# Antibody variants against a YCII-related protein

The target was a YCII-related domain-containing protein from Candidatus Aeolococcus gillhamiae.

Target sequence: MKYMLLIRSPADTPVRREDMLPRHEKFIEATGRRGKLVDGAELADVTTATTLRRQGNDTIVTDGPHAETKEHLGGYYLIDCADLDEAIEIGRDVPLVDGATLEIRPLVEH

Starting antibody Fv, numbered sequentially along each chain: VH: EVQLVESGGGLMRPGGSLKLSCAASGFTSTINLMSWVRQTPEKRLEWVAYIINLLNKTYYADTEKGRFTISRDNAKNTLYLQLSSLKIEDTAMYYCVRNKYHNFKDAYWGQGTSVTVSS VL: DIKMTQSPSSMYASLGERVTFTCKASQDVEDLLSWFQQRPGKSPKTLIYRTSKLVDGVPSRFSGSGSGQDYSLTISSLEYEDMGVYFCLQDYDYPYTFGGGTKLELK

The two are predicted to dock like this:
Amino acid sequence: MKYMLLIRSPADTPVRREDMLPRHEKFIEATGRRGKLVDGAELADVTTATTLRRQGNDTIVTDGPHAETKEHLGGYYLIDCADLDEAIEIGRDVPLVDGATLEIRPLVEH
Amino acid sequence: EVQLVESGGGLMRPGGSLKLSCAASGFTSTINLMSWVRQTPEKRLEWVAYIINLLNKTYYADTEKGRFTISRDNAKNTLYLQLSSLKIEDTAMYYCVRNKYHNFKDAYWGQGTSVTVSS
Amino acid sequence: DIKMTQSPSSMYASLGERVTFTCKASQDVEDLLSWFQQRPGKSPKTLIYRTSKLVDGVPSRFSGSGSGQDYSLTISSLEYEDMGVYFCLQDYDYPYTFGGGTKLELK
Repeated sequence: MKYMLLIRSPADTPVRREDMLPRHEKFIEATGRRGKLVDGAELADVTTATTLRRQGNDTIVTDGPHAETKEHLGGYYLIDCADLDEAIEIGRDVPLVDGATLEIRPLVEH
Repeated sequence: EVQLVESGGGLMRPGGSLKLSCAASGFTSTINLMSWVRQTPEKRLEWVAYIINLLNKTYYADTEKGRFTISRDNAKNTLYLQLSSLKIEDTAMYYCVRNKYHNFKDAYWGQGTSVTVSS
Repeated sequence: DIKMTQSPSSMYASLGERVTFTCKASQDVEDLLSWFQQRPGKSPKTLIYRTSKLVDGVPSRFSGSGSGQDYSLTISSLEYEDMGVYFCLQDYDYPYTFGGGTKLELK
């Protein structure tokens, strides 16, 4: 069963990207060796976002993210594991800075 | 569909330099491994160098220590291998390979580019 | 470096025969072992990954097994299109290393 691991971080954190990369490498290696890692990506800074919004028959395009959160999506992993308990076990090893969150969401199976 | 097209091979003398290119198409970038694998005239396969695209981390075989440099250009979706201080033993068909990390289910190989080093 | 030793180096076999190739690692590779087929004049392609998982579209006559240091590839009933060289690969630790190959020829 596949789960998205969504990493949301505070907009302004003192921890540098280069200091986090070794921790992500450790997670990617360990999870990959178990055969549980399907995919992942890092997103560019939230200031590069573009938001499209449906308003009646029109689409409004604005620069920047959806505006009301203190935390922004910074990246994700996609894992394949047995159940939510295993997804949580794997998720405990995802490196997070102070104030970050990890949301674990199953993919819809059809 | 994923396509990998290698180029830049040729005939070289020992001590020379050569830059190989691999143009990739038909896939979206996520966690993957991009590699150079060579096949010697004796048909042995050797993993020469690779890069993990998410981490931008590179690895090299010990026999190529300090002589080869792997790199990529994300804008061009192109992988490179800079060969320096070429030896006769570097004579091989050089393949570009792309697979997911620790997963060879969907491994893609190019057709290869030939490097010949002789005096 | 992890050394991968394949046996035999070459083999002659008849159509319909059951054939088995072996691959021994110099250390435990924890099932991170793949098998590739290279037909004459072609690039290698994956047959089996993670010891025993069959790639989509590969005929079911191919199977893989093993654990630890000892792995094998079996063709249950040989067909003439199976001619070529078979390689194992470990991706447990870098540098990733191939076995020396097994050349399969039909009688």

All structures and changes in binding described here were computed predictions, not laboratory measurements.

## Threonine in place of heavy-chain Ile31, tyrosine in place of heavy-chain Leu54, phenylalanine in place of light-chain Leu32

This variant was a large predicted loss and had no reliable pose. In the starting baseline, Ile31 in CDR-H1 lay against target Ile28, Leu37, Asp39, Gly40 and Tyr77. Leu54 in CDR-H2 touched target Ala41, and Leu32 in CDR-L1 touched target Arg33. Three nonpolar contact residues changed together, so none could be singled out.

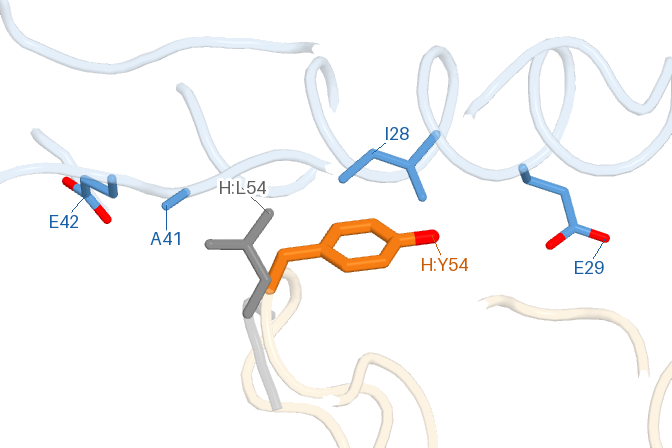
Tyrosine (orange) in place of heavy-chain Leu54 (gray), overlaid on the earlier pose near target Ile28, Glu29, Ala41 and Glu42 (blue). Only one of the repeated predictions is pictured each time, with dashes for its possible hydrogen bonds; a bond that most other predictions lack is treated as absent in the text.

## Glycine in place of heavy-chain Thr30

The replacement was predicted to be neutral and was not kept. Thr30 had only grazed target Asp39 and Gly40, and glycine grazed Val38 and Asp39, suggesting that the side chain contributed little.

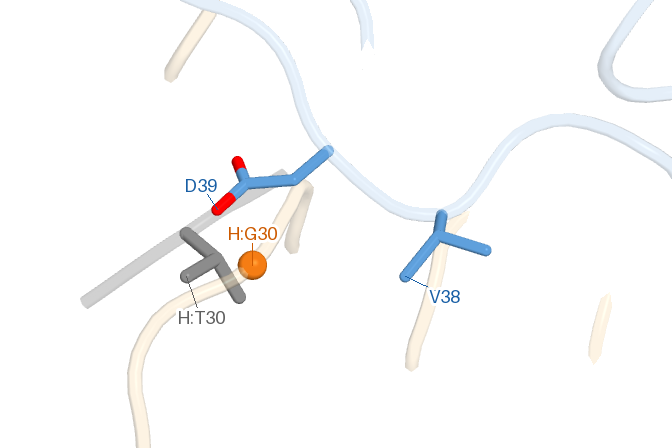
Glycine in place of heavy-chain Thr30 near target Val38 and Asp39, with the old binder overlaid on the new pose.

## Arginine in place of heavy-chain Ile31, glutamine in place of heavy-chain Tyr101 and light-chain Asp93

The calculation strongly disfavored this variant and could not place it with confidence. Tyr101 in CDR-H3 had rested on the target helix at Ile28 and Glu29, while Asp93 in CDR-L3 had only brushed target Arg33. A charge in Ile31's largely nonpolar site may have been costly, but was not tested alone.

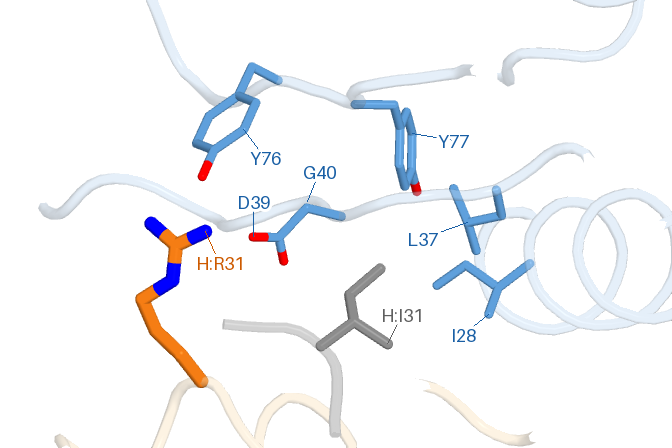
Arginine in place of heavy-chain Ile31, overlaid on the earlier pose near target Ile28, Leu37, Asp39 and Tyr77.

## Asparagine in place of heavy-chain Ser29, glycine in place of heavy-chain Thr30, phenylalanine in place of heavy-chain Ile52

These replacements were a predicted gain, and the variant became the baseline. Ile52 in CDR-H2 had made no lasting contact, whereas phenylalanine reached target Ile28. Position 29 stayed clear of the target, and Gly30 skimmed target Asp39. Covering a hydrophobic helix residue with a ring was a plausible benefit, though not an isolated one.

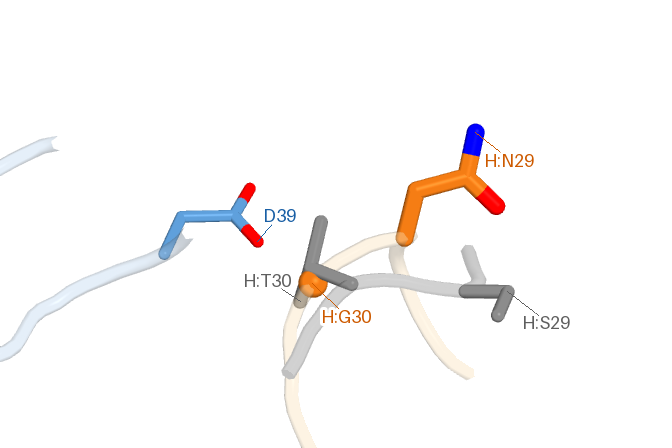
Asparagine and glycine in place of heavy-chain Ser29 and Thr30 near target Asp39, with the old binder overlaid on the new pose.

## Arginine in place of heavy-chain Gly30 and Phe52, serine in place of light-chain Tyr92

The combination was predicted to be highly deleterious, leaving no dependable pose. It put a charge where Phe52 had covered target Ile28 and removed the CDR-L3 ring that lay against target Arg33. Either could have outweighed any attraction between Arg30 and target Asp39.

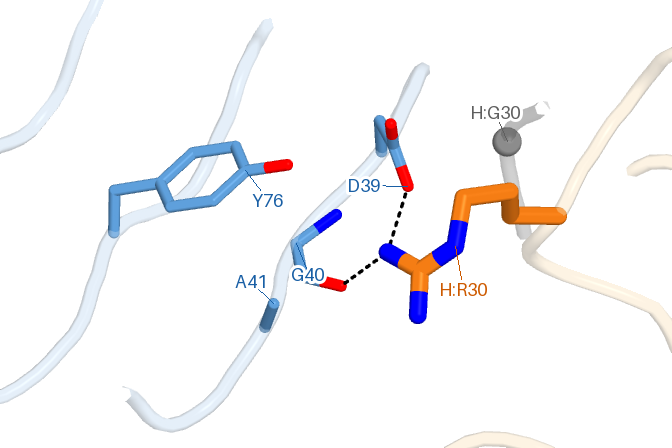
Arginine in place of heavy-chain Gly30 near target Asp39, Gly40, Ala41 and Tyr76.

## Tryptophan in place of heavy-chain Leu55

The calculation disfavored this CDR-H2 replacement. Tryptophan kept leucine's contacts with target Glu25 and Ile28 and added Leu21 and His24. However, heavy-chain Leu54 lost target Ile28 and Gly40, and light-chain Asp93 lost its salt bridge to target Arg33. Although heavy-chain Ile31 gained contacts, the bulky ring seemed to unsettle the wider fit.

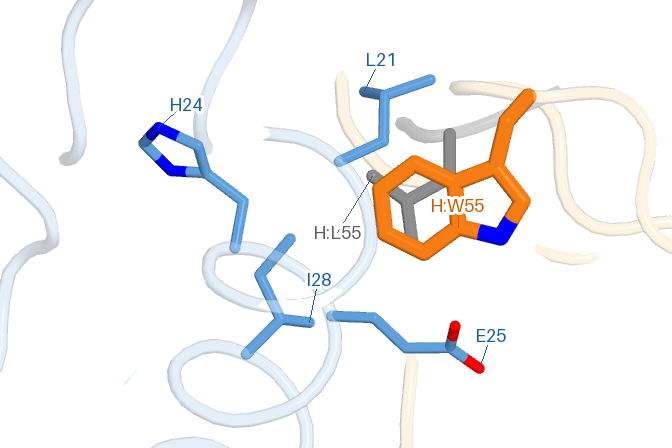
Tryptophan in place of heavy-chain Leu55 beside target Leu21, His24, Glu25 and Ile28.

## Tryptophan in place of heavy-chain Phe52, tyrosine in place of heavy-chain Lys57, aspartate in place of light-chain Tyr92

This set was expected to hurt badly, and its pose was uncertain. Lys57 in CDR-H2 had formed a salt bridge with target Glu25, which tyrosine could not reproduce. The ring beside target Ile28 also grew and the one against target Arg33 disappeared, so the cause remained open.

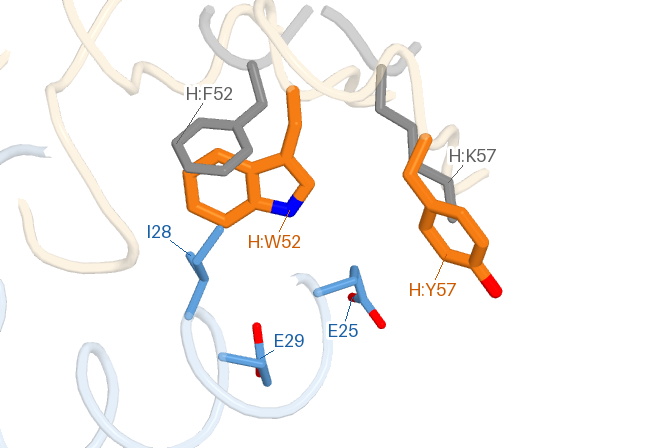
Tyrosine and tryptophan in place of heavy-chain Lys57 and Phe52 near target Glu25, Ile28 and Glu29.

## Phenylalanine in place of heavy-chain Leu55

The result was a predicted loss. The ring kept target Ile28 and reached Leu21 and His24, but gave up Glu25, while heavy-chain Leu54 again left target Gly40. As with tryptophan, extra reach along the helix apparently did not repay the disturbance next door.

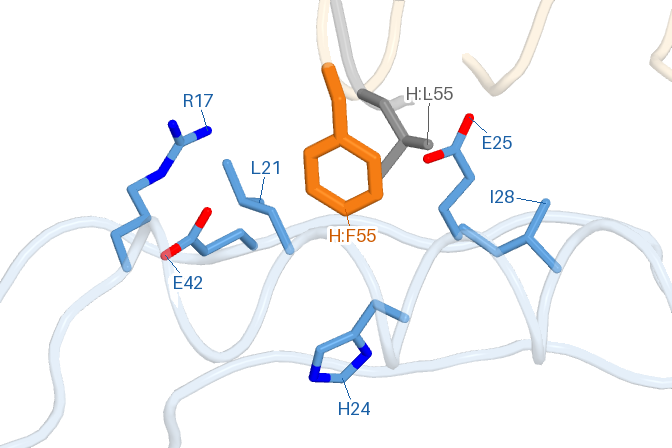
Phenylalanine in place of heavy-chain Leu55 beside target Leu21, His24, Glu25 and Ile28.

## Asparagine in place of heavy-chain Ile31

This single replacement was strongly disfavored, and no credible pose emerged. In the baseline, Ile31 nestled against target Leu37, Val38 and Asp39 and hydrogen-bonded to Asp39 through its backbone. Asparagine is similar in size but polar, so the site appeared to need a hydrophobic side chain.

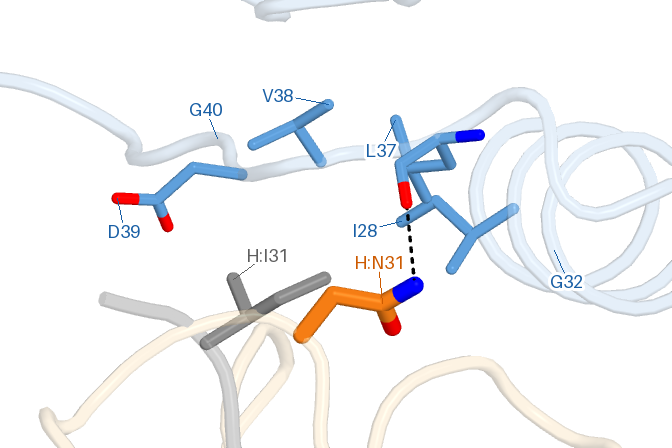
Asparagine in place of heavy-chain Ile31 near target Ile28, Leu37, Val38 and Asp39.

## Leucine in place of heavy-chain Tyr101, phenylalanine in place of light-chain Leu32, lysine in place of light-chain Arg50

Together these were predicted to be neutral, and the baseline stood. Leu101 still touched target Ile28 and Glu29 but lacked tyrosine's hydrogen bond to Glu29, which light-chain Tyr94 now bonded. Phe32 stayed on target Arg33. Lys50 in CDR-L2 lost arginine's hydrogen bond to that residue's backbone, and light-chain Asp93 lost its salt bridge. Gains and losses may have cancelled.

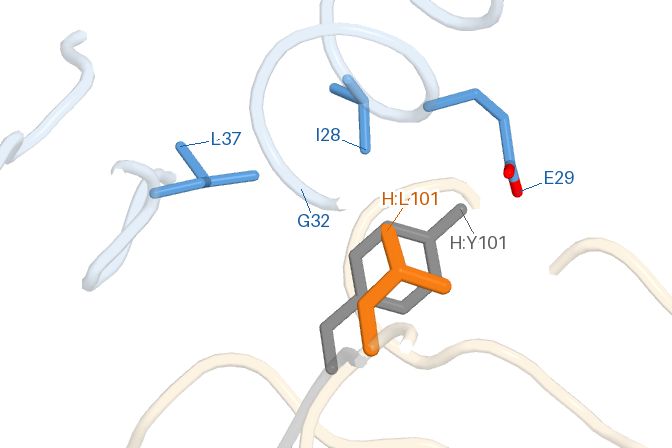
Leucine in place of heavy-chain Tyr101 near target Ile28, Glu29, Gly32 and Leu37.

## Phenylalanine in place of heavy-chain Leu55, tryptophan in place of heavy-chain Tyr101, serine in place of light-chain Leu32

A large predicted loss followed, with no trustworthy pose. Phe55 had already been disfavored alone. The further decline might have come from crowding the target helix with Trp101 or from removing Leu32's cover over target Arg33.

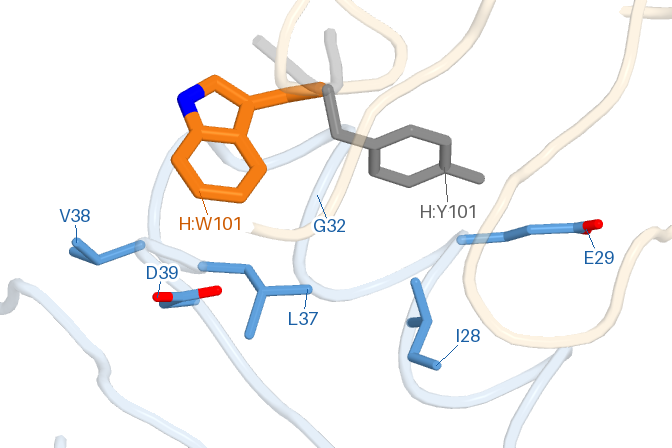
Tryptophan in place of heavy-chain Tyr101 near target Ile28, Glu29, Gly32 and Leu37.

## Leucine in place of heavy-chain Tyr101

On its own, this replacement was predicted to be beneficial and was carried forward. Leucine retained only target Ile28, giving up Glu29 and Gly32. Meanwhile heavy-chain Tyr59 regained a hydrogen bond to target Glu25, and heavy-chain His102 settled against target Glu29. The smaller side chain may have let its neighbors seat better. By inference, the light-chain Phe32 and Lys50 pair had offset this benefit earlier.

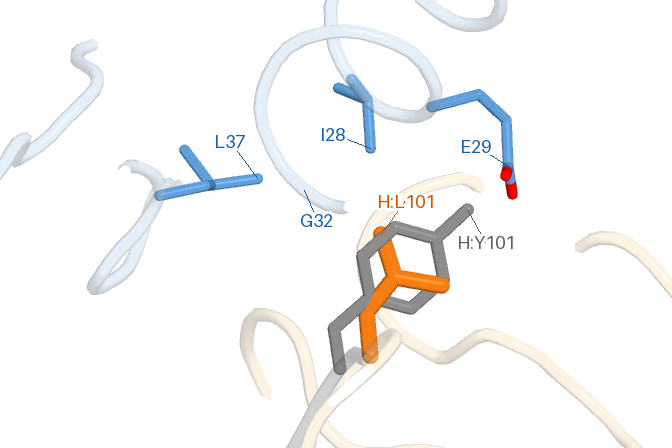
Leucine in place of heavy-chain Tyr101 beside target Ile28, Glu29, Gly32 and Leu37.

## Aspartate in place of light-chain Ser52

The calculation was indifferent to this CDR-L2 replacement, and it was dropped. Neither residue made steady contact with the target, so the added charge presumably had no partner.

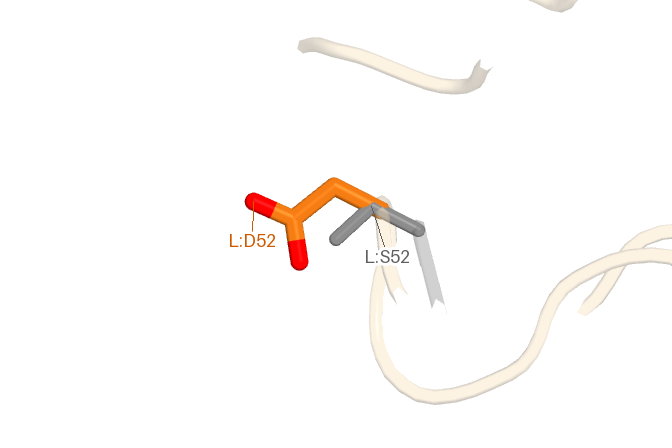
Aspartate in place of light-chain Ser52, with no target residue close enough to show.

## Leucine in place of heavy-chain Ile31, aspartate in place of heavy-chain Asn53, serine in place of light-chain Tyr94

This variant was favored by the calculation and became the baseline. Leu31 kept isoleucine's contacts with target Leu37, Val38 and Asp39. Position 53 remained out of contact, and Ser94 gave up tyrosine's hydrogen bond to target Glu29.

Nearby, heavy-chain Asn29 now hydrogen-bonded to the backbone of target Val38 and leaned on Asp39, while the backbone of heavy-chain Gly30 bonded to Asp39. This closer fit of CDR-H1 to the target strand may have explained the gain, though no single replacement could be credited.

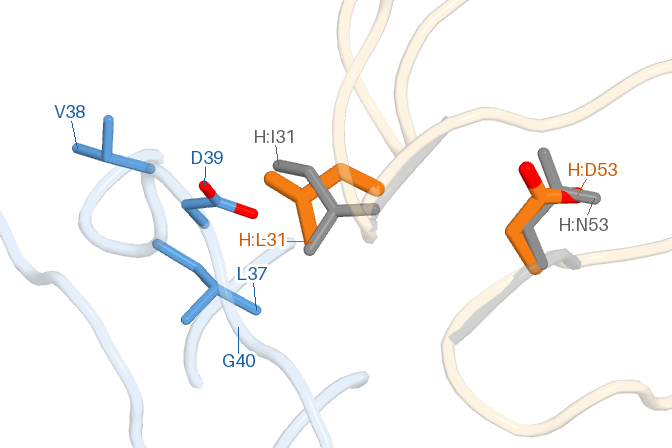
Leucine and aspartate in place of heavy-chain Ile31 and Asn53 near target Leu37, Val38, Asp39 and Gly40.

## Tryptophan in place of heavy-chain Leu31

Tryptophan was expected to hurt greatly. It reached target Ile28, Gly40 and Tyr77 and hydrogen-bonded to the Gly40 backbone, but left Val38. Heavy-chain Asn29 and Gly30 lost their bonds to the strand. Hydrophobicity alone was apparently not enough, since the side chain also had to fit.

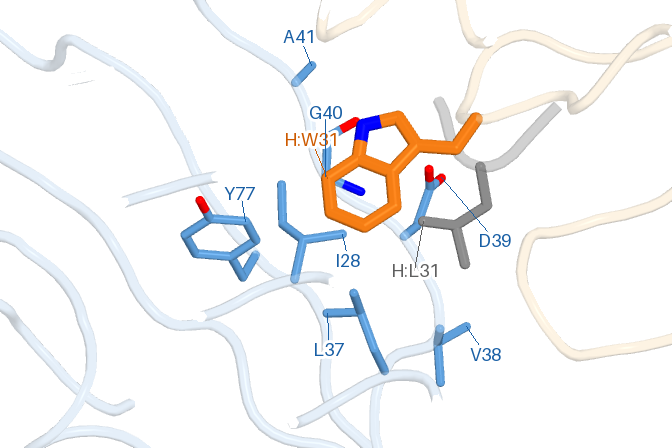
Tryptophan in place of heavy-chain Leu31 among target Ile28, Leu37, Asp39, Gly40 and Tyr77.

## Phenylalanine in place of heavy-chain Leu54, histidine in place of heavy-chain Leu55, valine in place of light-chain Leu32

The three were predicted to be deleterious. Leu54 had spanned target Ile28 on the helix and Gly40 and Ala41 on the strand, whereas phenylalanine met only the helix, at Leu21, Glu25 and Ile28. His55 traded target Glu25 and Ile28 for Leu21, and Val32 stayed on target Arg33. The strand bonds of heavy-chain Asn29 and Gly30 vanished, suggesting a shift away from the strand.

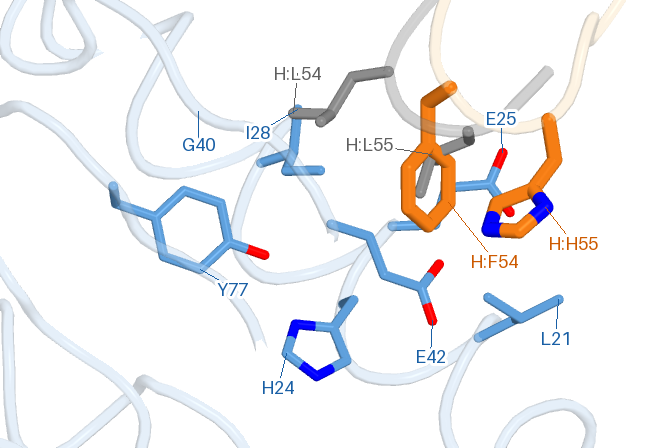
Phenylalanine and histidine in place of heavy-chain Leu54 and Leu55 near target Leu21, Glu25, Ile28 and Gly40.

## Tyrosine in place of heavy-chain Leu54

This too was a predicted loss. Tyrosine abandoned target Gly40 and Ala41, lying along His24, Glu25 and Ile28 and hydrogen-bonding to the Leu21 backbone. Heavy-chain Asn29 lost its hold on the strand, and heavy-chain Leu31 left target Leu37. A ring seemed too large for leucine's place between helix and strand.

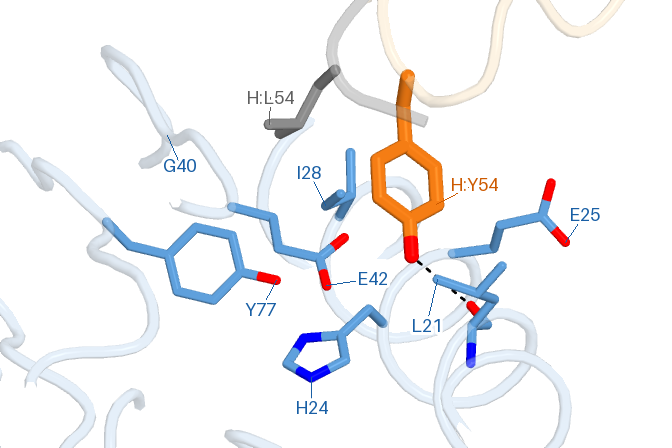
Tyrosine in place of heavy-chain Leu54 near target Leu21, His24, Glu25 and Ile28.

## Alanine in place of heavy-chain Leu101

The calculation strongly disfavored alanine. Leucine had only brushed target Ile28 and Glu29, and alanine still brushed Ile28, so direct contacts did not explain the size of the loss. Heavy-chain Asn29 and Gly30 lost their strand bonds, while heavy-chain Lys100 gained a salt bridge to target Asp39. Leucine may have acted as a spacer that preserved the binding geometry.

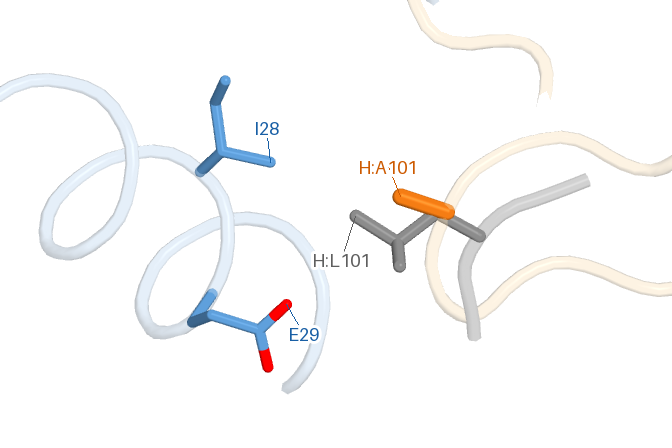
Alanine in place of heavy-chain Leu101 near target Ile28 and Glu29.

## The final design and the target's preferences

The best design carried heavy-chain Asn29, Gly30, Leu31, Phe52, Asp53 and Leu101, together with light-chain Ser94. It was a large predicted gain over the start, with a confidently modelled interface.

Final sequences: VH: EVQLVESGGGLMRPGGSLKLSCAASGFTNGLNLMSWVRQTPEKRLEWVAYIFDLLNKTYYADTEKGRFTISRDNAKNTLYLQLSSLKIEDTAMYYCVRNKLHNFKDAYWGQGTSVTVSS VL: DIKMTQSPSSMYASLGERVTFTCKASQDVEDLLSWFQQRPGKSPKTLIYRTSKLVDGVPSRFSGSGSGQDYSLTISSLEYEDMGVYFCLQDYDSPYTFGGGTKLELK

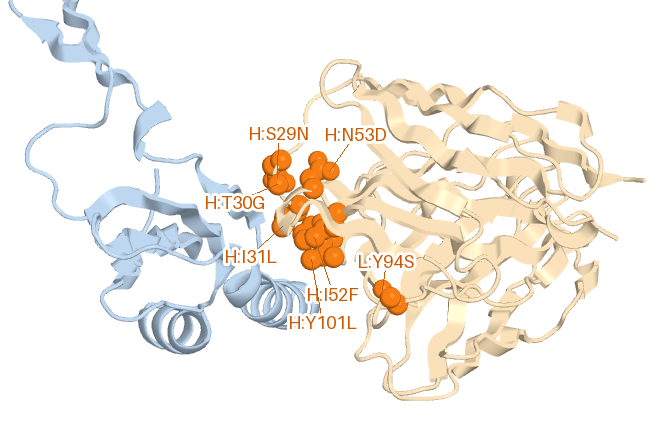
The final complex, with the target in pale blue, the binder in pale orange and the side chains that differ from the start as orange spheres.

The predictions favored a binder that held both the target helix around Ile28 and the stretch from Leu37 to Ala41. On the heavy chain, that meant a medium-sized aliphatic side chain at position 31, with Asn29 and Gly30 hydrogen-bonding to the strand. It also meant leucines at 54 and 55 and Phe52 gathered around target Ile28, and leucine at 101 in preference to tyrosine or alanine.

Polar partners completed the favored interface, although their individual worth was not isolated. Heavy-chain Lys57 and Tyr59 met target Glu25, and heavy-chain His102 met target Glu29. Light-chain Leu32 and Tyr92 covered target Arg33, while light-chain Asp93 paired with its charge and light-chain Arg50 bonded to its backbone.

The calculation argued against polar or oversized residues at heavy-chain position 31, aromatic rings at 54 or 55, and a very small side chain at 101. Larger side chains often touched more of the target yet were disfavored when their neighbors lost hold of the strand.